# Designing a minibinder for an Acidobacteriota beta barrel protein

The target was the transferrin-binding protein B C-lobe/N-lobe beta barrel domain-containing protein from Acidobacteriota, or possibly one domain of it.

Target sequence: MPNISGSFSGRATSQTTISLPDIPDHAMNLMEVTGLQKSSDEKWNEARITYWGAADLIAGNGPQRGYFVNEHPDGDRDFGTFEGKIATAGGQVTIEGNWKYAGGTGKFKGITGGGTYKGRATSPVELENSWEGTYQLTAKTQAA

Starting binder: GDNFGQIMTFIKIFEKQNIKVAIKWIEFAIELLEEELAKLKKEGKDKKRQKKIKKQLKELRKRLKKAQKKAQ

All structures and binding effects described here were predicted by computation, not measured in experiments.

## 1. V21->T and F28->D

Both mutations lay in the binder's second helix, where V21 rested against target G91 and F28 against the loop residues P124 and V125. The variant was predicted to bind better than the starting design, and it became the current lead.

T21 kept the G91 contact, while D28 reached only P124. Binder I7 and L32 now met V125, and W25 met V93, although Q17 lost its contact with A89 and its hydrogen bonds to the G90 and G91 backbone. Removing the bulky ring may have let the helices settle differently, but neither mutation could be credited alone.

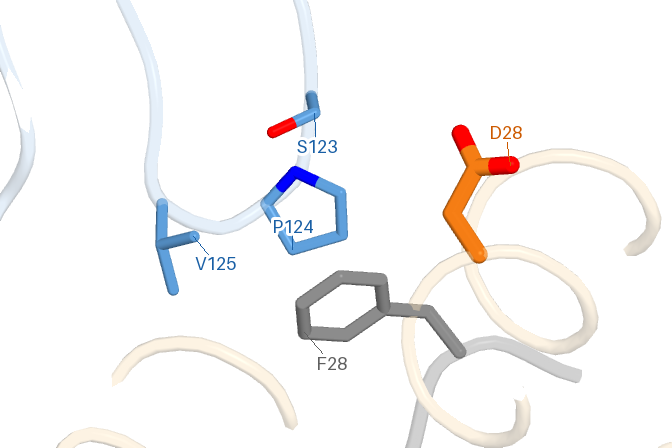
F28->D beside target S123, P124 and V125, with the old side chain gray, the new one orange and target residues blue. Each close-up shows one of several predicted models, with close polar atoms joined by dashes; some don't hold up in repeat predictions, and the text doesn't count them.

## 2. D2->Y and Q6->E

Binder D2, in the N-terminal loop, only grazed target Q15. Q6, in the first helix, lay against the strand residues Q15 and N29 and hydrogen-bonded to T17. Predicted binding was far worse than for the current lead.

The variant could not be placed reliably on the target. A negative charge among neutral polar groups may have been costly at position 6, though the tyrosine could also have contributed.

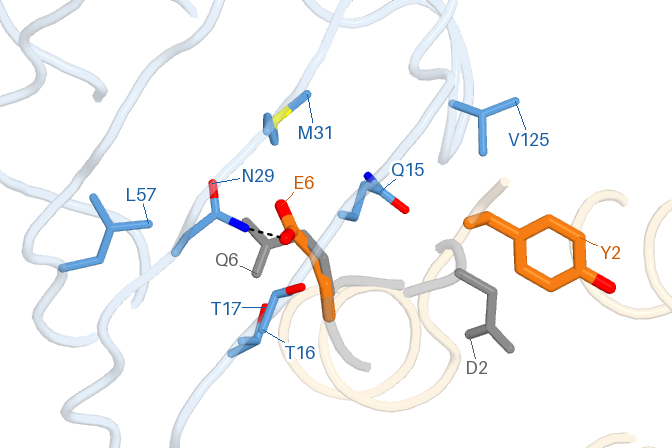
Q6->E and D2->Y with target Q15, T17 and N29.

## 3. D2->S and F14->Y

This variant changed the lightly engaged D2 along with F14, a first-helix residue that covered target T88, G91 and V93. The pair was predicted to be very harmful.

No dependable bound structure emerged. The added hydroxyl may have suited that largely nonpolar patch poorly, but its effect could not be separated from the loss of the aspartate.

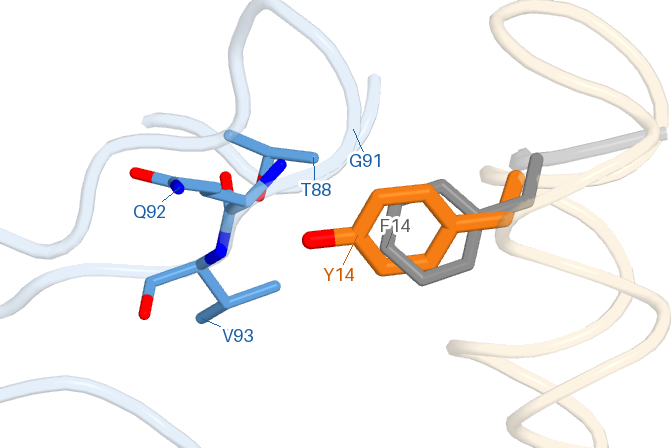
F14->Y with target T88, G91 and V93.

## 4. F14->I and Q17->S

Binder F14 sat on target T88, G91 and V93, while Q17, late in the same helix, skimmed A59 and the stretch from T88 to G91. The variant was predicted to bind far worse.

Its position on the target was uncertain. Isoleucine branches close to the backbone and may have fitted the patch badly, and both replacements are less favorable in a helix.

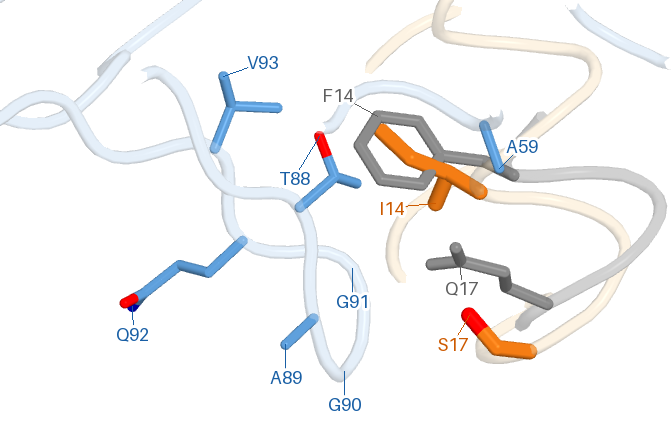
F14->I and Q17->S near target A59, T88, G91 and V93.

## 5. Q6->F and I13->Y

In the first helix, Q6 contacted target Q15, T17 and N29, and I13 leaned on the loop residue A59. Together, the mutations were predicted to do great harm to binding.

There was no trustworthy complex to inspect. Tyrosine may have been too large for the space beside A59, although this pair did not isolate it.

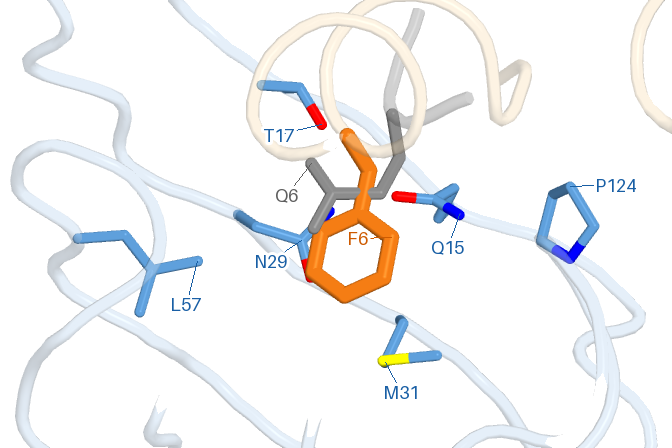
Q6->F with target Q15, T17, N29 and M31.

## 6. K16->R and Q17->R

Binder K16 formed a salt bridge with the target's loop residue D25, and neighboring Q17 brushed A59 and T88 through G91. With arginine at both positions, the binder was predicted to bind much worse.

The binding mode was left unresolved. Arginine could in principle have kept the salt bridge, so the trouble may have been bulk or extra charge beside the target's loops.

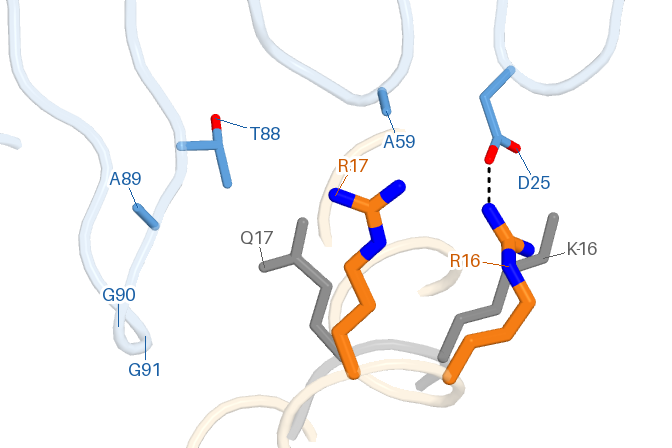
K16->R and Q17->R near target D25, A59 and T88 through G91.

## 7. G1->Q

The binder's first residue made only glancing contact with target S14, Q15 and T16. The mutation was predicted to be harmless but no improvement, and the current lead was kept.

Q1 formed a backbone-to-backbone hydrogen bond with T13, and binder Q6 gained a hydrogen bond to Q15. A main-chain bond needs no particular side chain, which may be why glutamine offered little.

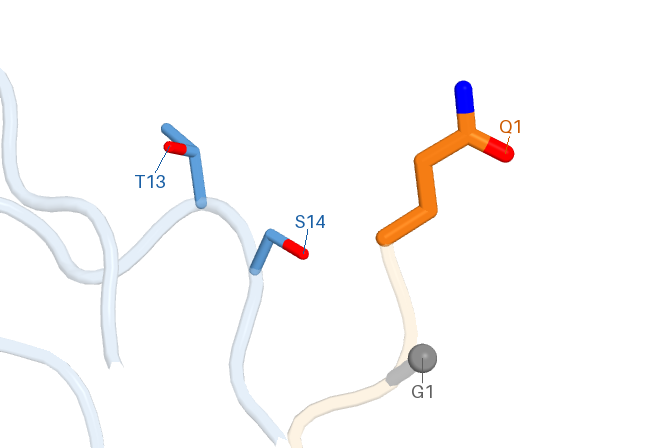
G1->Q beside target T13 and S14, with the old binder laid onto the new pose.

## 8. K39->E

Binder K39, in the second helix, had no lasting contact with the target. Reversing its charge left predicted binding about the same, and the mutation was not kept.

E39 also stayed clear of the target, and binder I7 lost its contact with V125. The position was probably too remote for its charge to matter much.

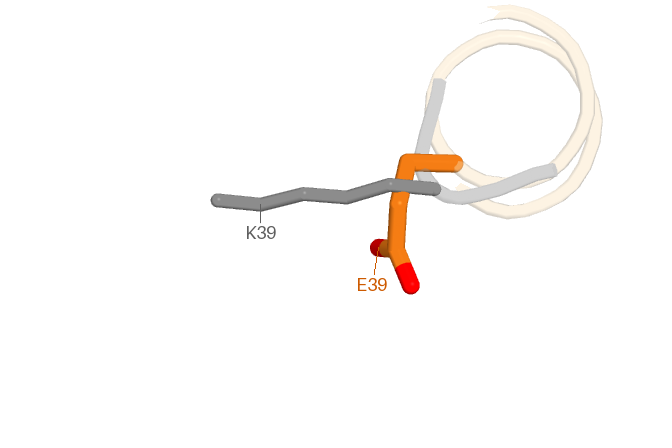
K39->E, with no target residue close enough to be drawn.

## 9. F10->Y

F10, in the middle of the binder's first helix, nestled against target G60, T88 and V93. This variant was predicted to bind about as well as the current lead and did not replace it.

Y10 kept all three contacts and added a hydrogen bond to T88, while binder I7 slipped off V125. The new bond may only have repaid the cost of taking a hydroxyl out of water.

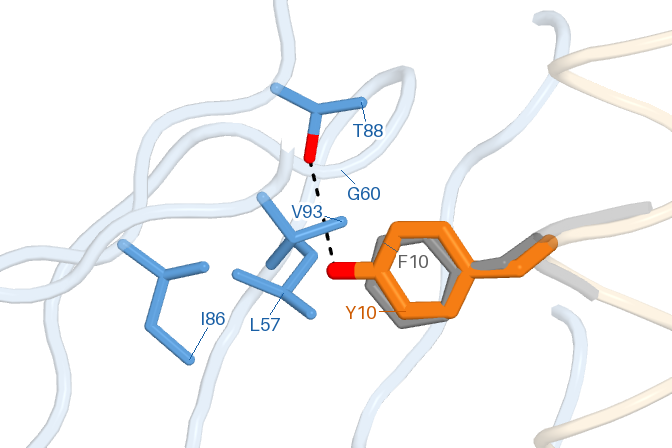
F10->Y with target G60, T88 and V93.

## 10. I7->V and L32->Q

I7 in the first helix touched target P124 and V125, and L32 in the second also touched V125. The variant was predicted to bind worse.

The shorter V7 reached only P124, the polar Q32 hardly met V125, and binder Q6 no longer lay against N29. Both mutations thinned the nonpolar cover over this hydrophobic loop, a likely reason for the decline.

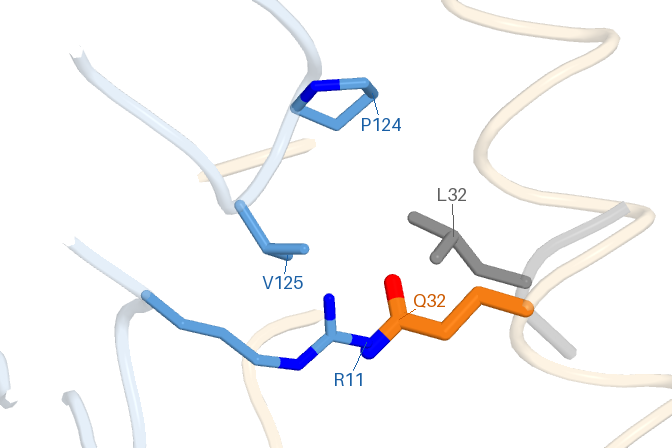
L32->Q near target R11, P124 and V125.

## 11. N3->R and T21->P

Binder N3, at the start of the first helix, hydrogen-bonded to target Q15 and the A12 backbone and lay against Q15 and V125. T21 rested on G91. The two mutations were predicted to be severely harmful.

No convincing placement was found. Arginine was probably too long to reproduce the asparagine's bonds, and proline could have distorted the second helix.

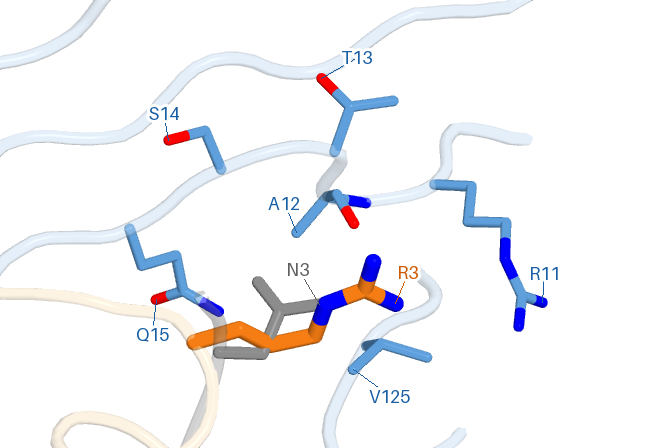
N3->R near target A12, Q15 and V125, with the variant laid onto the earlier design's pose.

## 12. D2->I and Q17->L

Both binder residues were polar and peripheral, with D2 just reaching target Q15 and Q17 skirting A59 and T88 through G91. Predicted binding became far worse.

The complex was too uncertain to interpret, and the slight original contacts did not explain so large a loss.

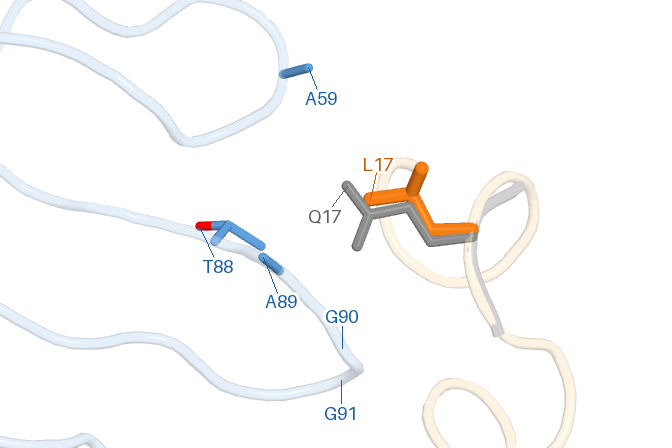
Q17->L near target A59 and T88 through G91, with the variant laid onto the earlier design's pose.

## 13. N3->Y and A29->E

Binder N3 engaged target A12, Q15 and V125, while binder A29, in the second helix, lay at the fringe of P124. This variant was predicted to bind far worse than the current lead.

It had no well-defined binding mode. Like arginine, tyrosine may have been too large to replace the compact amide at position 3. Glutamate also brought charge near a nonpolar loop.

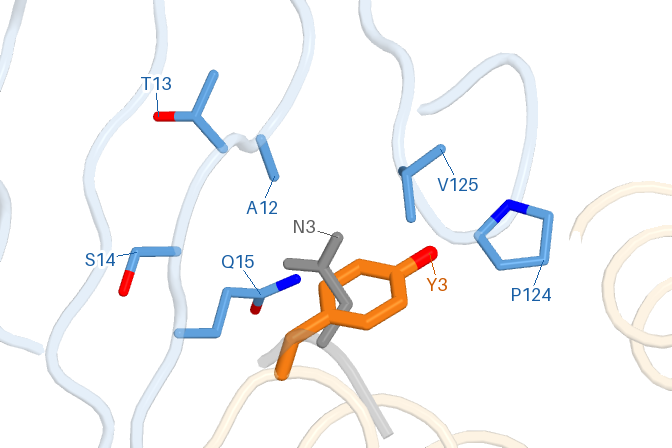
N3->Y near target A12, Q15 and V125, with the variant laid onto the earlier design's pose.

## 14. Q6->F and F14->L

Binder Q6 contacted target Q15, T17 and N29, and F14 spanned T88, G91 and V93. The combination was predicted to be roughly neutral and was not carried forward.

F6 lay against Q15, N29 and M31, with its backbone hydrogen-bonded to T17, whereas L14 retained only G91. Binder F10 gained L57 and I86, and I13 gained T88, but I7 left V125 and T21 left G91. Gains and losses may have balanced. Since phenylalanine was tolerated here, I13->Y became the likelier cause of the loss in variant 5.

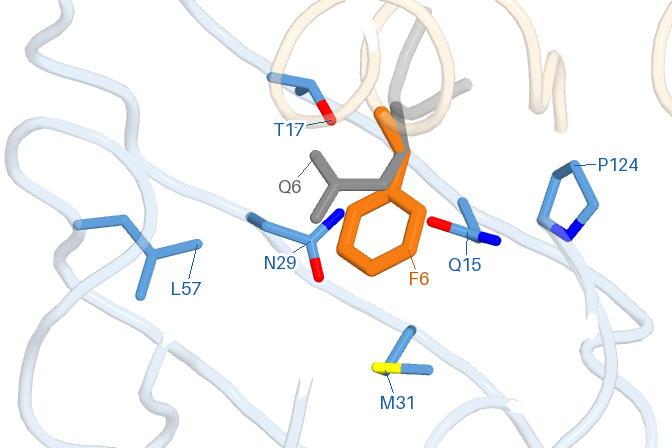
Q6->F with target Q15, T17, N29 and M31.

## 15. D2->S and A29->D

Binder D2 had only marginal contact with target Q15, as did binder A29 with P124. Changing both was predicted to be very harmful.

The variant did not settle into a reliable complex. Aspartate is a poor helix former and may have been unwelcome near P124. However, every variant that replaced D2 had fared badly, so that residue might have helped cap the first helix.

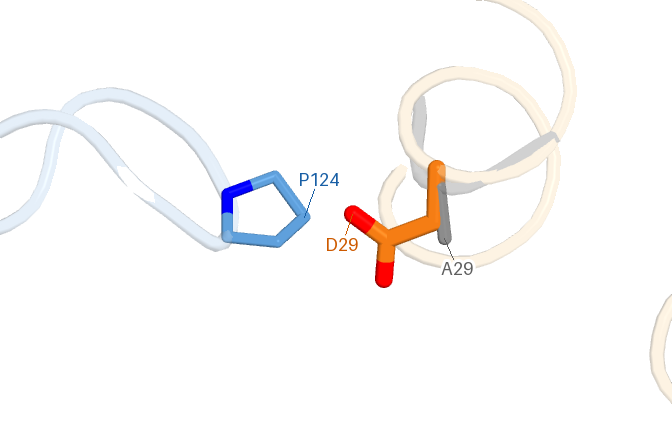
A29->D near target P124, with the variant laid onto the earlier design's pose.

## 16. T9->Y

T9, in the binder's first helix, scarcely reached the target's strand residues T17 and A27. The variant was predicted to bind far better, and it became the current lead.

Y9 lay against D25, A27, L57 and G60 and hydrogen-bonded to the backbone of D25, A59 and G60. The ring apparently filled space that threonine had left open, while its hydroxyl found polar partners in the flanking loops. With no other mutation present, the gain belonged to this one.

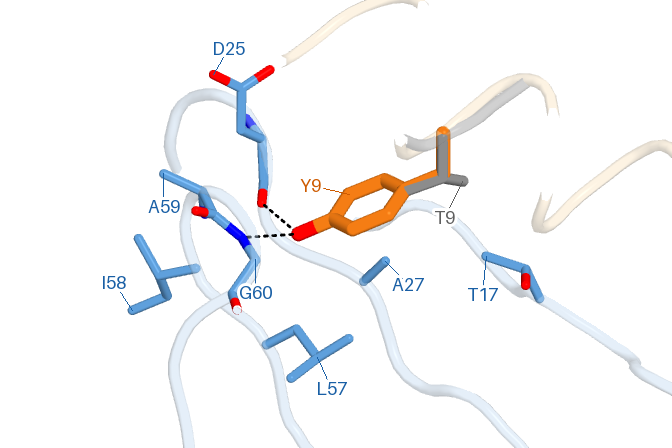
T9->Y among target D25, A27, L57, A59 and G60.

## 17. Q6->R and Y9->R

In the current lead, Q6 lay against target Q15 and N29 and hydrogen-bonded to T17 and N29. Y9 occupied the site formed by D25, A27, L57, A59 and G60. The double mutation was predicted to make binding far worse.

No credible bound arrangement remained. Arginine probably could not mimic the tyrosine's fit against A27 and L57, and position 6 again received a charge.

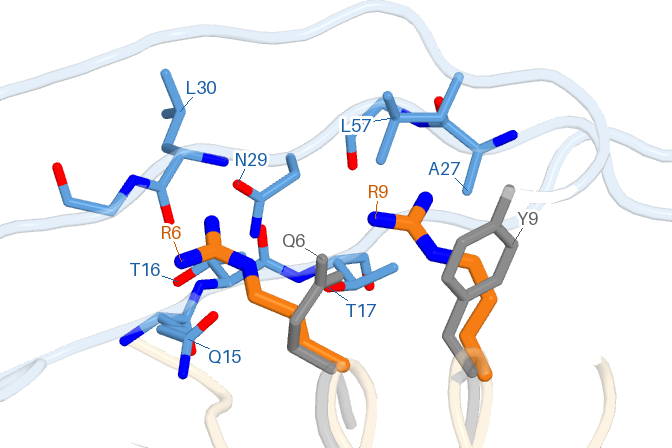
Y9->R and Q6->R near target Q15, T17, A27, N29 and L57, with the variant laid onto the earlier design's pose.

## 18. F14->Y

Binder F14, which covered target T88, G91 and V93, was this time changed alone. The mutation was predicted to be harmful.

Y14 kept G91 and V93 but lost T88. Binder Q17 regained its hydrogen bonds to the G90 and G91 backbone, W25 shifted from V93 to S123, and I7 lost V125. The hydroxyl seemed to have displaced nonpolar contacts, and the recovered hydrogen bonds did not compensate.

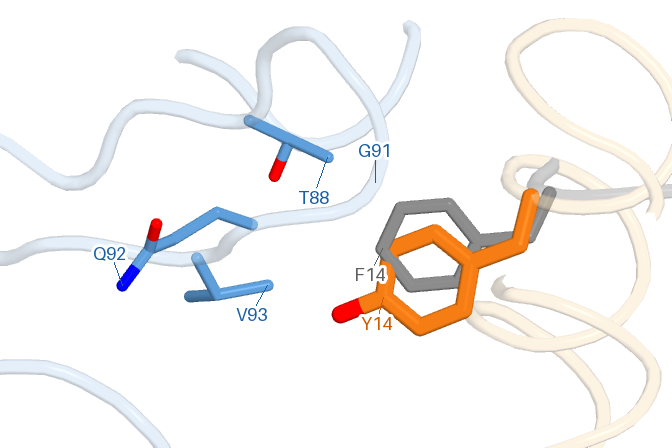
F14->Y with target T88, G91, Q92 and V93.

## 19. Q6->D

Binder Q6 lay against target Q15 and N29, with hydrogen bonds to T17 and N29. With aspartate there, the binder was predicted to bind far worse.

Its placement was unreliable, and here position 6 alone was responsible. Since phenylalanine had been tolerated in variant 14, the likely problem was a short, charged side chain rather than simply the loss of the amide.

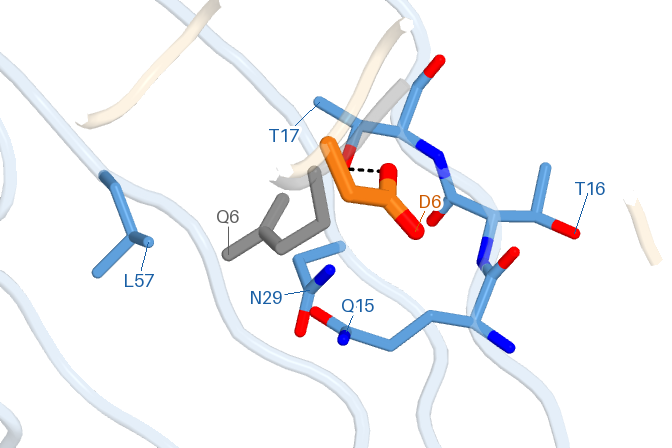
Q6->D with target Q15, T17 and N29.

## What this target wants from a binder

The best design overall was variant 16, which carried V21->T, F28->D and T9->Y. It was predicted to bind far better than the starting design, with a confidently modelled interface.

Final binder: GDNFGQIMYFIKIFEKQNIKTAIKWIEDAIELLEEELAKLKKEGKDKKRQKKIKKQLKELRKRLKKAQKKAQ

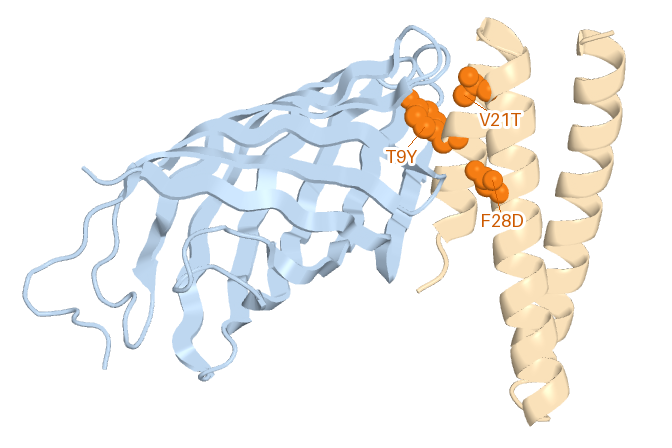
The whole final complex, with the target pale blue, the binder pale orange and side chains that differ from the start as orange spheres.

The predictions favored an interface carried mainly by the first helix. Tyrosine at binder position 9 mattered most among the improvements, combining a ring against target A27 and L57 with hydrogen bonds to loop backbone. Position 10 accepted phenylalanine or tyrosine. Position 14 did best with phenylalanine over T88, G91 and V93, though leucine was tolerated alongside Q6->F. Position 6 suited an uncharged side chain long enough to lie against Q15 and N29.

Around this center, the predictions favored nonpolar I7 and L32 on target V125, together with the pairing of T21 near G91 and D28 near P124. Binder N3 hydrogen-bonded to A12 and Q15, I13 rested on A59, K16 paired with D25, and W25 covered V93, A121 and P124, although none of these was tested alone.

The predictions argued against charge at binder position 6, tyrosine at 14, and thinning the cover over V125. Bulky residues at 3 or 13, proline at 21, acidic residues at 29 and replacements of D2, K16 or Q17 also fared badly, but only in pairs, so their individual effects remained uncertain.